Side-chain swaps in a nanobody directed at a DUF6915 protein

The starting design was a nanobody (VHH) modelled against a bacterial DUF6915 domain-containing protein, where it lay across helices and an adjoining loop. Every structure and binding outcome here was computed, and none was measured.

Target sequence: MKFEEHCQESIELFGAPWPEVHKWLDEFAGQEPYGMRHRHLRHHEEGIAEAGRLFGKDAEAVARQHILSDLKLEGWTESDPFPKNSEHYRKIGLW

Starting binder: QWQLVESGGGLVQAGGSLRLSCTASGFTLGDYWVAWYRQTAGNEREWVAFITDKGFTAYAKSVKGRFTISRDNAKNTVYLQMNSLKPEDTAVYYCATLPWGDDRPAGFWYWGQGTPVTVSS

Predicted structure:
Amino acid sequence: MKFEEHCQESIELFGAPWPEVHKWLDEFAGQEPYGMRHRHLRHHEEGIAEAGRLFGKDAEAVARQHILSDLKLEGWTESDPFPKNSEHYRKIGLW
Amino acid sequence: QWQLVESGGGLVQAGGSLRLSCTASGFTLGDYWVAWYRQTAGNEREWVAFITDKGFTAYAKSVKGRFTISRDNAKNTVYLQMNSLKPEDTAVYYCATLPWGDDRPAGFWYWGQGTPVTVSS
């Protein structure tokens, strides 16, 4: 999803745009080959926990929603496992 | 040296208007996102509005339709036009920017010092 779309989603769901969380999650977009390294670095359970440490506990829900929305655009459904960390992405092999 | 300075706060009657300014020095504000936050006594800072480097704007539900954020890049300044002010708008108003594309960790806000606004009933 685009950064502005993530911010708008956060406004609707959480009452604020949380651009700091969305920027942090996507920091490496465009620095590595498309799709493979960017999501694997932060778009997982360990990244959600780190967002909570950096930006406060309320940031965890924002980070989770950001990741979920990105995954759903790639074809993820509730029958798929939610990524735990970088190694788990590699084992799944789909996102 | 990066600096953000808010101005334009003051005392105003309910139903009145104020225009806040946020002027940057040491960097080009138009390259960055700018947000307004406000803080009342005993509470966390609350998001009010933002404007992106490309001119996209968004507002908190409590101020939508009453407040307008705008940018004047020639003056290196962002404005918050506050109309139909209510006593619950009483707060210290802060502008902040969120840098893009530097090598520091993402998500580090740079804050101004704040400008107080009091709306009397």

Residues are numbered sequentially along each chain, not by an antibody scheme. In the binder, W33 of CDR1 rested on target F3 and P19, and framework W47 covered target I11, A16 and P17. From CDR2, F50 met target C7 and P17, and F56 met target E4. CDR3 placed L98 and W109 against target P19 and E20, with W109 also hydrogen-bonded to that glutamate, while W100 touched target K23 and A106 touched target W24. Each mutant was made from, and compared with, the best design so far, called the baseline.

1. P105S replaced a CDR3 proline that had no lasting contact with the target. The swap likely left the binder neither tighter nor looser, and the baseline stood. Serine also stayed clear of the target, and a new contact between binder F108 and target F55 brought no evident benefit.

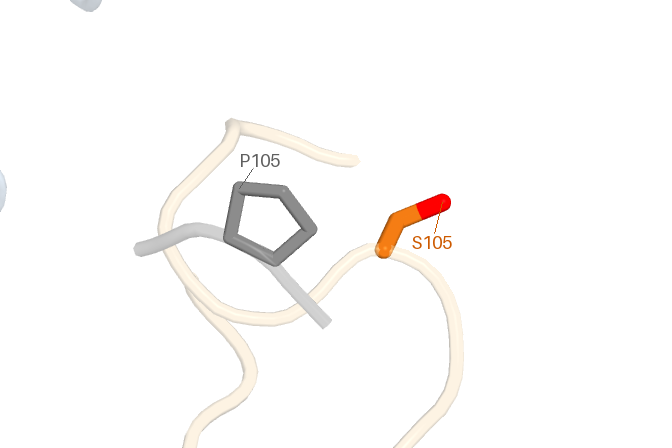
P105S, with the old binder laid onto the new pose, the old side chain gray and the new one orange; target residues, blue in close-ups, are too distant to appear. In every panel, a dashed line is a polar contact in that particular model; a bond that most other predictions lack is treated as absent in the text.

2. G101N added a side chain at a CDR3 glycine that did not engage the target. Predicted affinity stayed at baseline, so the swap was not kept. Asparagine found no partner either, which probably explains the indifference.

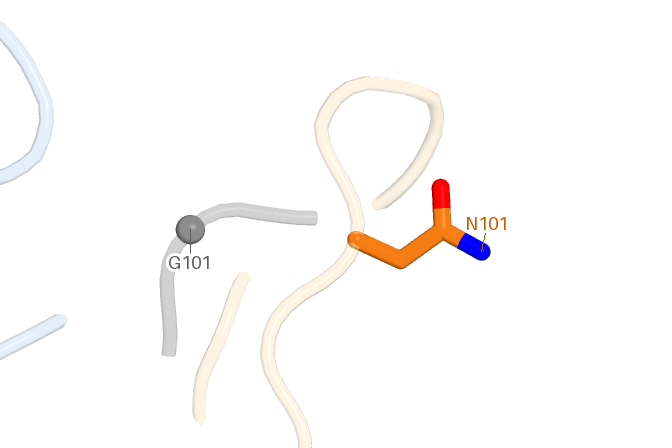
G101N, with the old binder laid onto the new pose and no target residue near enough to draw.

3. F50Y added a hydroxyl to the CDR2 ring that lay against target C7 and P17. The swap boosted predicted binding, and this mutant became the baseline. Tyrosine touched target I11 and P17, while binder W33 gained target E4 and lost P19. The hydroxyl may have seated the ring more favorably, although no hydrogen bond appeared to account for the gain.

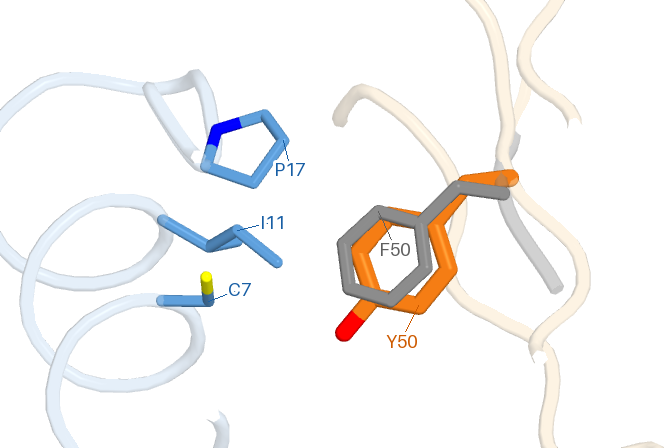
F50Y beside target C7, I11 and P17.

4. W33D put a small acid in place of the CDR1 tryptophan, which now rested on target F3, E4 and C7. Computed affinity rose, and the swap was carried forward with F50Y. Aspartate formed a salt bridge with target K23, and the pose shifted. Binder Y50 gained target F3 and P19, binder F56 picked up target E4, and binder A106 left target K23 and E27. The charge pair and the new seating apparently outweighed the lost packing.

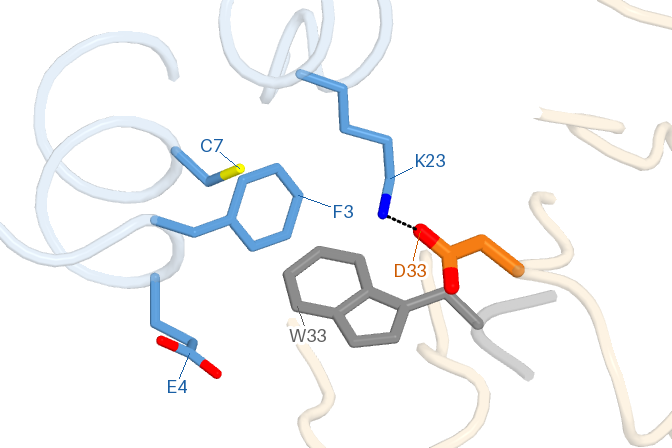
W33D with target F3, E4, C7 and K23.

5. L98R replaced the CDR3 leucine nestled against target P19, E20 and K23. It likely made a far looser binder than the baseline and was dropped. Arginine touched only target E20. Binder W100 gained target E20 but lost E27, and binder Y50 and W109 lost target F3 and P19, respectively. Despite the nearby glutamate, this site seemed to suit a nonpolar group that could lie on proline and the carbon stems of charged residues.

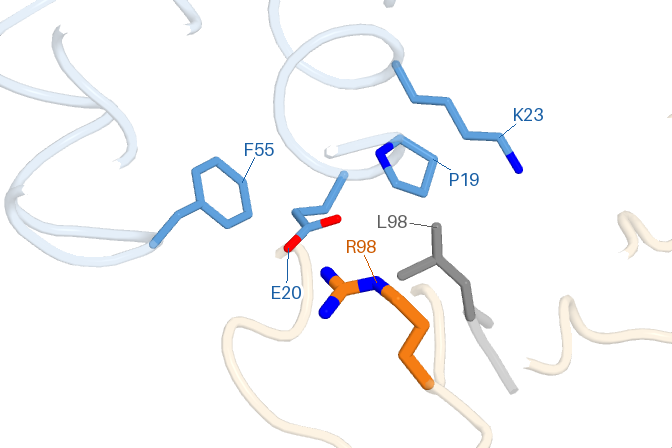
L98R among target P19, E20, K23 and F55.

6. Y50V shortened the CDR2 side chain that spanned target F3, P17 and P19. Against the baseline, it lowered predicted affinity sharply and was discarded. Valine reached only target P17, the pose moved, and binder L98 came away from target P19 and K23. The aromatic ring had probably helped position the binder as well as covering its own patch.

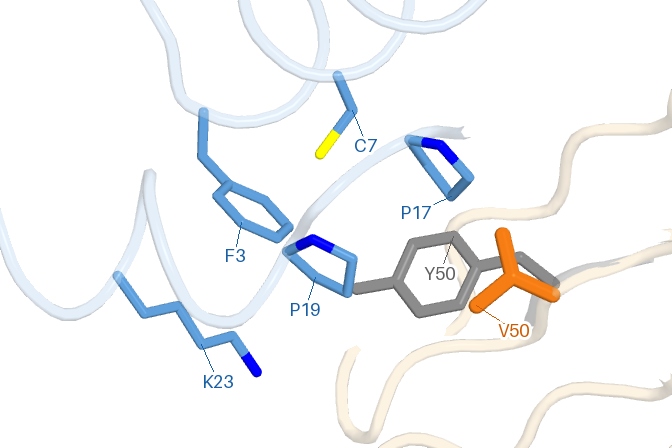
Y50V with target F3, C7, P17, P19 and K23.

7. W109I replaced the CDR3 tryptophan that lay on target P19 and E20 and hydrogen-bonded to the latter. The swap greatly reduced modelled binding and was not kept. Isoleucine made no persistent contact, and binder L98 lost target K23. Hydrophobicity alone seemed insufficient, since isoleucine has neither the reach of an indole ring nor its hydrogen-bond donor.

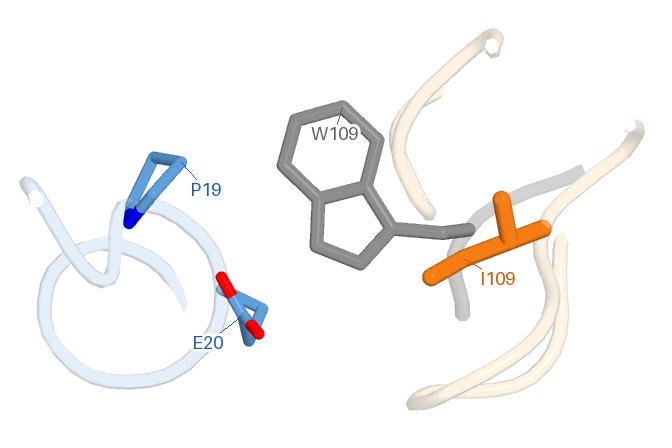
W109I beside target P19 and E20.

8. W109N put a small amide in place of the same tryptophan over target P19 and E20. Expected affinity fell steeply, and the baseline stood. Asparagine failed to engage the target, and in the shifted pose binder L98 lost target E20 and K23, while binder W100 lost target E27. An amide can donate a hydrogen bond, but this one was probably too short to deliver it.

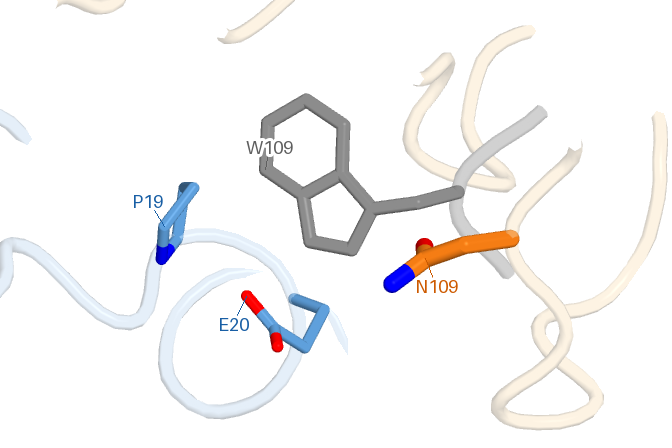
W109N beside target P19 and E20.

9. W109Y exchanged the indole on target P19 and E20 for a phenol. The swap likely made the binder looser, though less drastically than isoleucine or asparagine had, and tryptophan stayed. Tyrosine kept the packing and hydrogen bond with target E20 but missed P19. This suggested that tryptophan did two jobs, bonding to the glutamate and covering the proline.

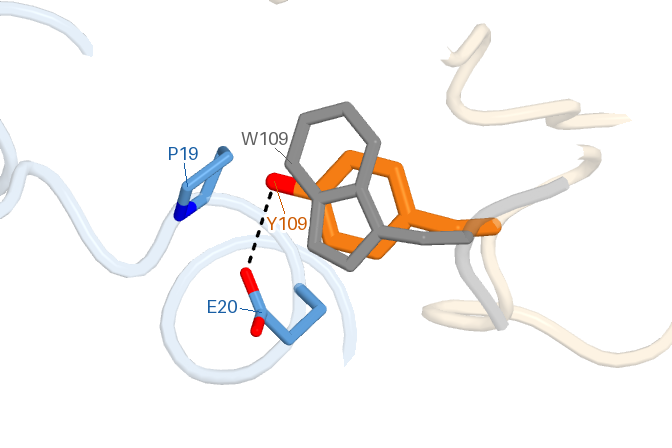
W109Y beside target P19 and E20.

10. G107P replaced a CDR3 glycine that had no regular partner on the target. It raised predicted affinity and joined F50Y and W33D in the baseline. Proline settled against target E20, W24 and F55, and neighboring binder A106 gained target W24 and F55. The compact ring plausibly filled unused space beside these aromatic residues, and it may also have stiffened the loop.

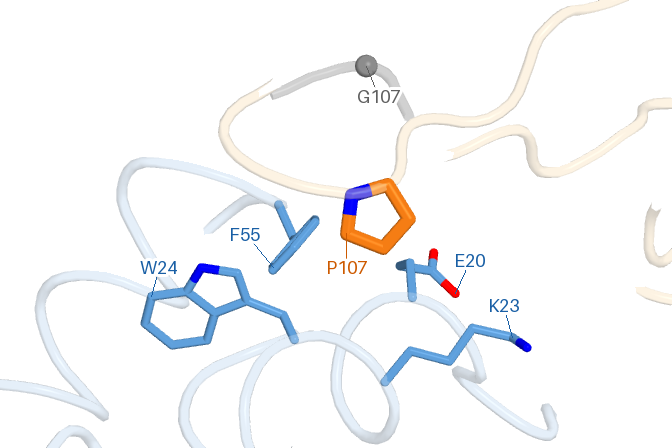
G107P with target E20, K23, W24 and F55, the old binder laid onto the new pose.

11. L98K placed a flexible, positively charged side chain where leucine met target P19, E20 and K23. It reduced predicted binding severely and was dropped. The mutant could not be placed reliably on the target, so its contacts offered no explanation. Together with the arginine result, it suggested that positive charge was a poor substitute for nonpolar packing here.

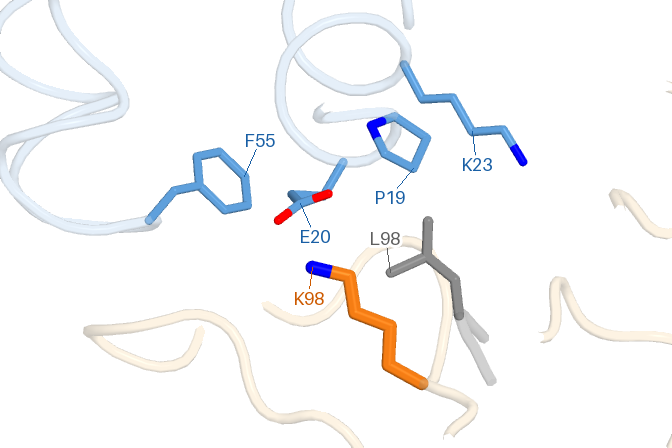
L98K among target P19, E20, K23 and F55.

12. A58M lengthened a CDR2 alanine that only grazed target Q8 and I11. Computed affinity held, and alanine was retained. Methionine extended onto target E4, C7 and I11, but the extra packing perhaps only repaid the cost of ordering a flexible side chain.

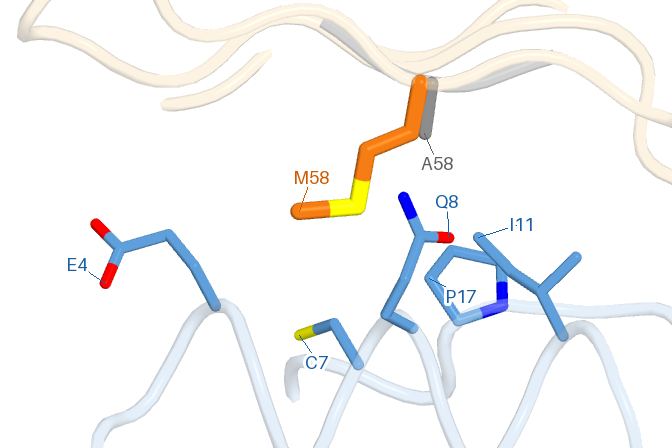
A58M with target E4, C7, Q8, I11 and P17.

13. P107W enlarged the CDR3 residue tucked against target E20, W24 and F55. The result was likely a looser binder, so proline stayed. Tryptophan touched target W24, E27 and F55, but binder W100 and A106 both lost target W24, and A106 also lost target L54. The large ring may have displaced its neighbors while giving up the backbone restraint of proline.

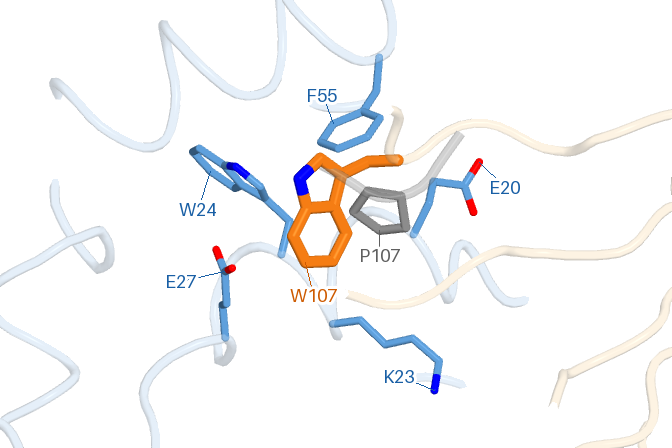
P107W with target E20, K23, W24, E27 and F55.

14. Y50M substituted a flexible chain for the CDR2 ring, which at this stage lay on target P17 and P19. It lowered predicted affinity far below baseline and was discarded. Methionine kept those contacts, yet the pose changed. Binder T52 met target F3, binder F56 met target C7, binder D53 formed a salt bridge with target K23, and binder E44 moved away from the like charge of target D58. However, binder L98 lost target E20 and K23. As with valine, removing the ring appeared to unseat that leucine.

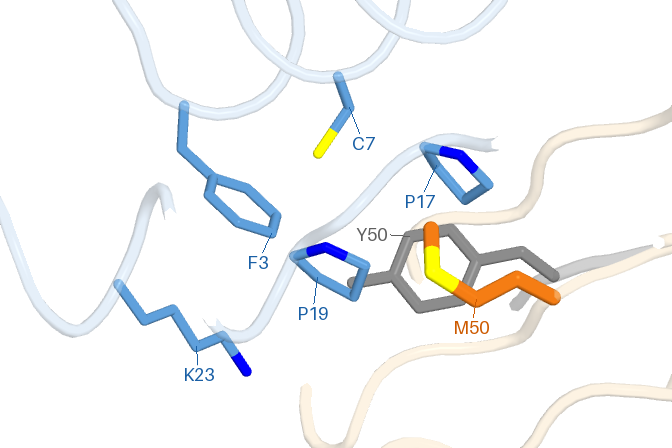
Y50M with target F3, C7, P17, P19 and K23.

15. F108R replaced a CDR3 phenylalanine that leaned on target L54 and F55. The swap did not appreciably alter modelled binding and was not adopted. Arginine kept no stable contact, so the phenylalanine's packing seemed dispensable, perhaps because binder A106 and P107 covered the same patch.

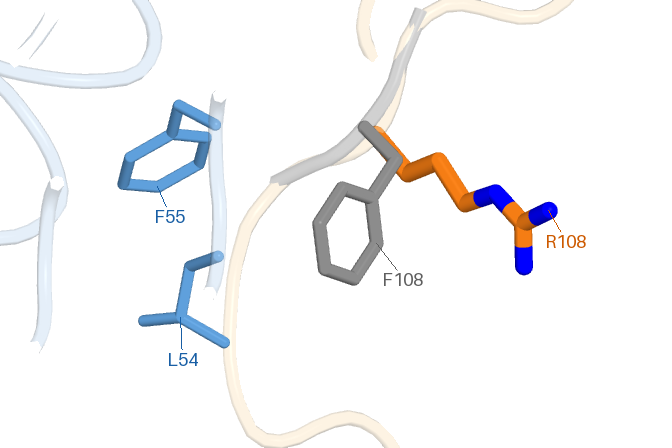
F108R near target L54 and F55.

16. W109K introduced a positive charge where tryptophan covered target P19 and hydrogen-bonded to target E20. Predicted affinity fell a long way, and the baseline was unchanged. Lysine formed a salt bridge with target E20, and binder E44 drew away from target D58, but binder L98 lost target E20 and binder W100 lost target W24. A charge pair apparently could not replace the broad aromatic face.

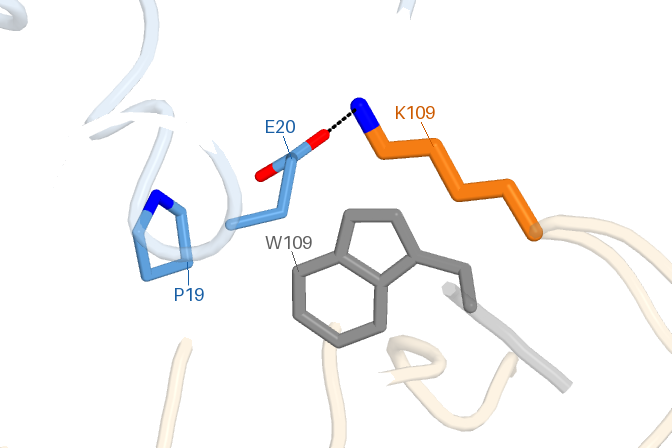
W109K beside target P19 and E20.

17. W100F trimmed the CDR3 ring that lay along target K23, W24 and E27. The binder was likely neither tighter nor looser, and tryptophan was kept. Phenylalanine still touched target K23 and E27, although both it and binder A106 lacked contact with target W24. A smaller aromatic seemed adequate here.

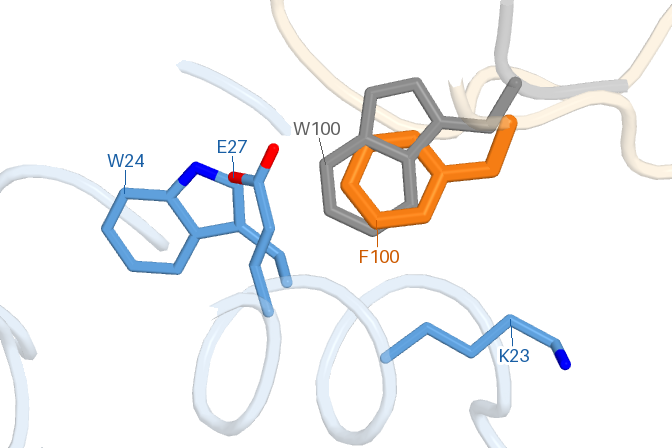
W100F with target K23, W24 and E27.

18. P105L replaced the CDR3 proline that now just brushed target W24. It kept expected affinity at baseline and was not carried forward. Leucine only skimmed target W24 and E27, and binder A106 lost target L54. As with serine, the position was probably too peripheral to matter much.

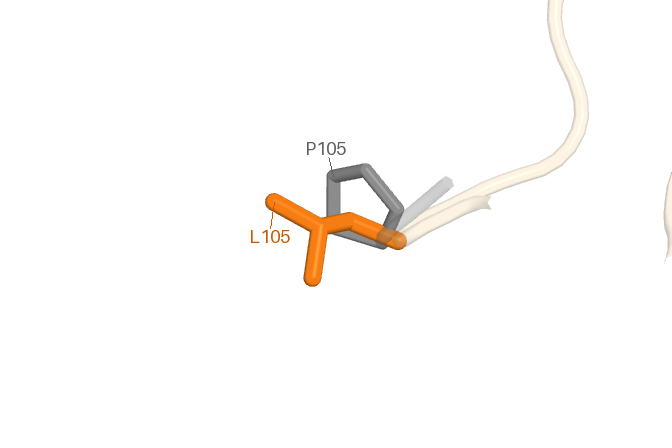
P105L, with no target residue near enough to draw.

The best design overall was mutant 10, which combined W33D, F50Y and G107P. It was predicted to bind far better than the starting design, and its interface was modelled with confidence.

Final binder: QWQLVESGGGLVQAGGSLRLSCTASGFTLGDYDVAWYRQTAGNEREWVAYITDKGFTAYAKSVKGRFTISRDNAKNTVYLQMNSLKPEDTAVYYCATLPWGDDRPAPFWYWGQGTPVTVSS

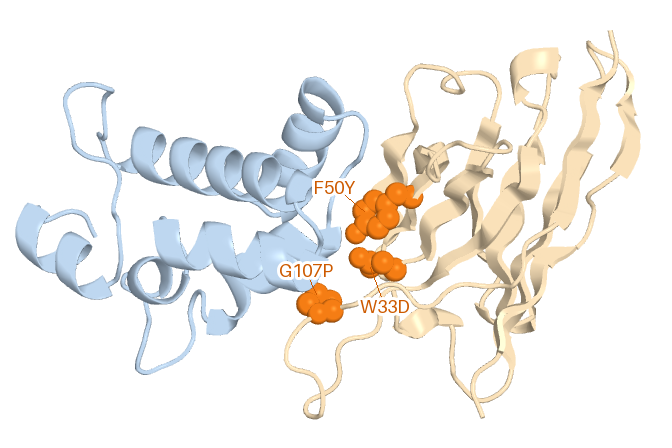
The whole final complex, with the target pale blue, the binder pale orange and the side chains from W33D, F50Y and G107P as orange spheres.

The predictions favored a binder anchored on the target stretch from P17 to W24. Binder positions 50, 98 and 109 appeared to carry the interface. Position 50 did best with an aromatic ring, preferably tyrosine, over target P17 and P19. Position 98 favored nonpolar leucine against target P19, E20 and K23, and position 109 favored tryptophan, which both covered target P19 and hydrogen-bonded to target E20. Around this core, the models preferred an aspartate at binder position 33 to pair with target K23, and a compact proline at 107 against target W24 and F55.

Binder position 100 accepted either aromatic tried, and the swaps at 58, 101, 105 and 108 made little predicted difference. Binder W47 and F56 also touched the target, and binder E44 remained near the like-charged target D58, but none of these was varied. The predictions argued against removing the ring at 50, placing a bulky residue at 107, giving up tryptophan at 109, or putting positive charge at 98 or 109 merely because target E20 lay close by.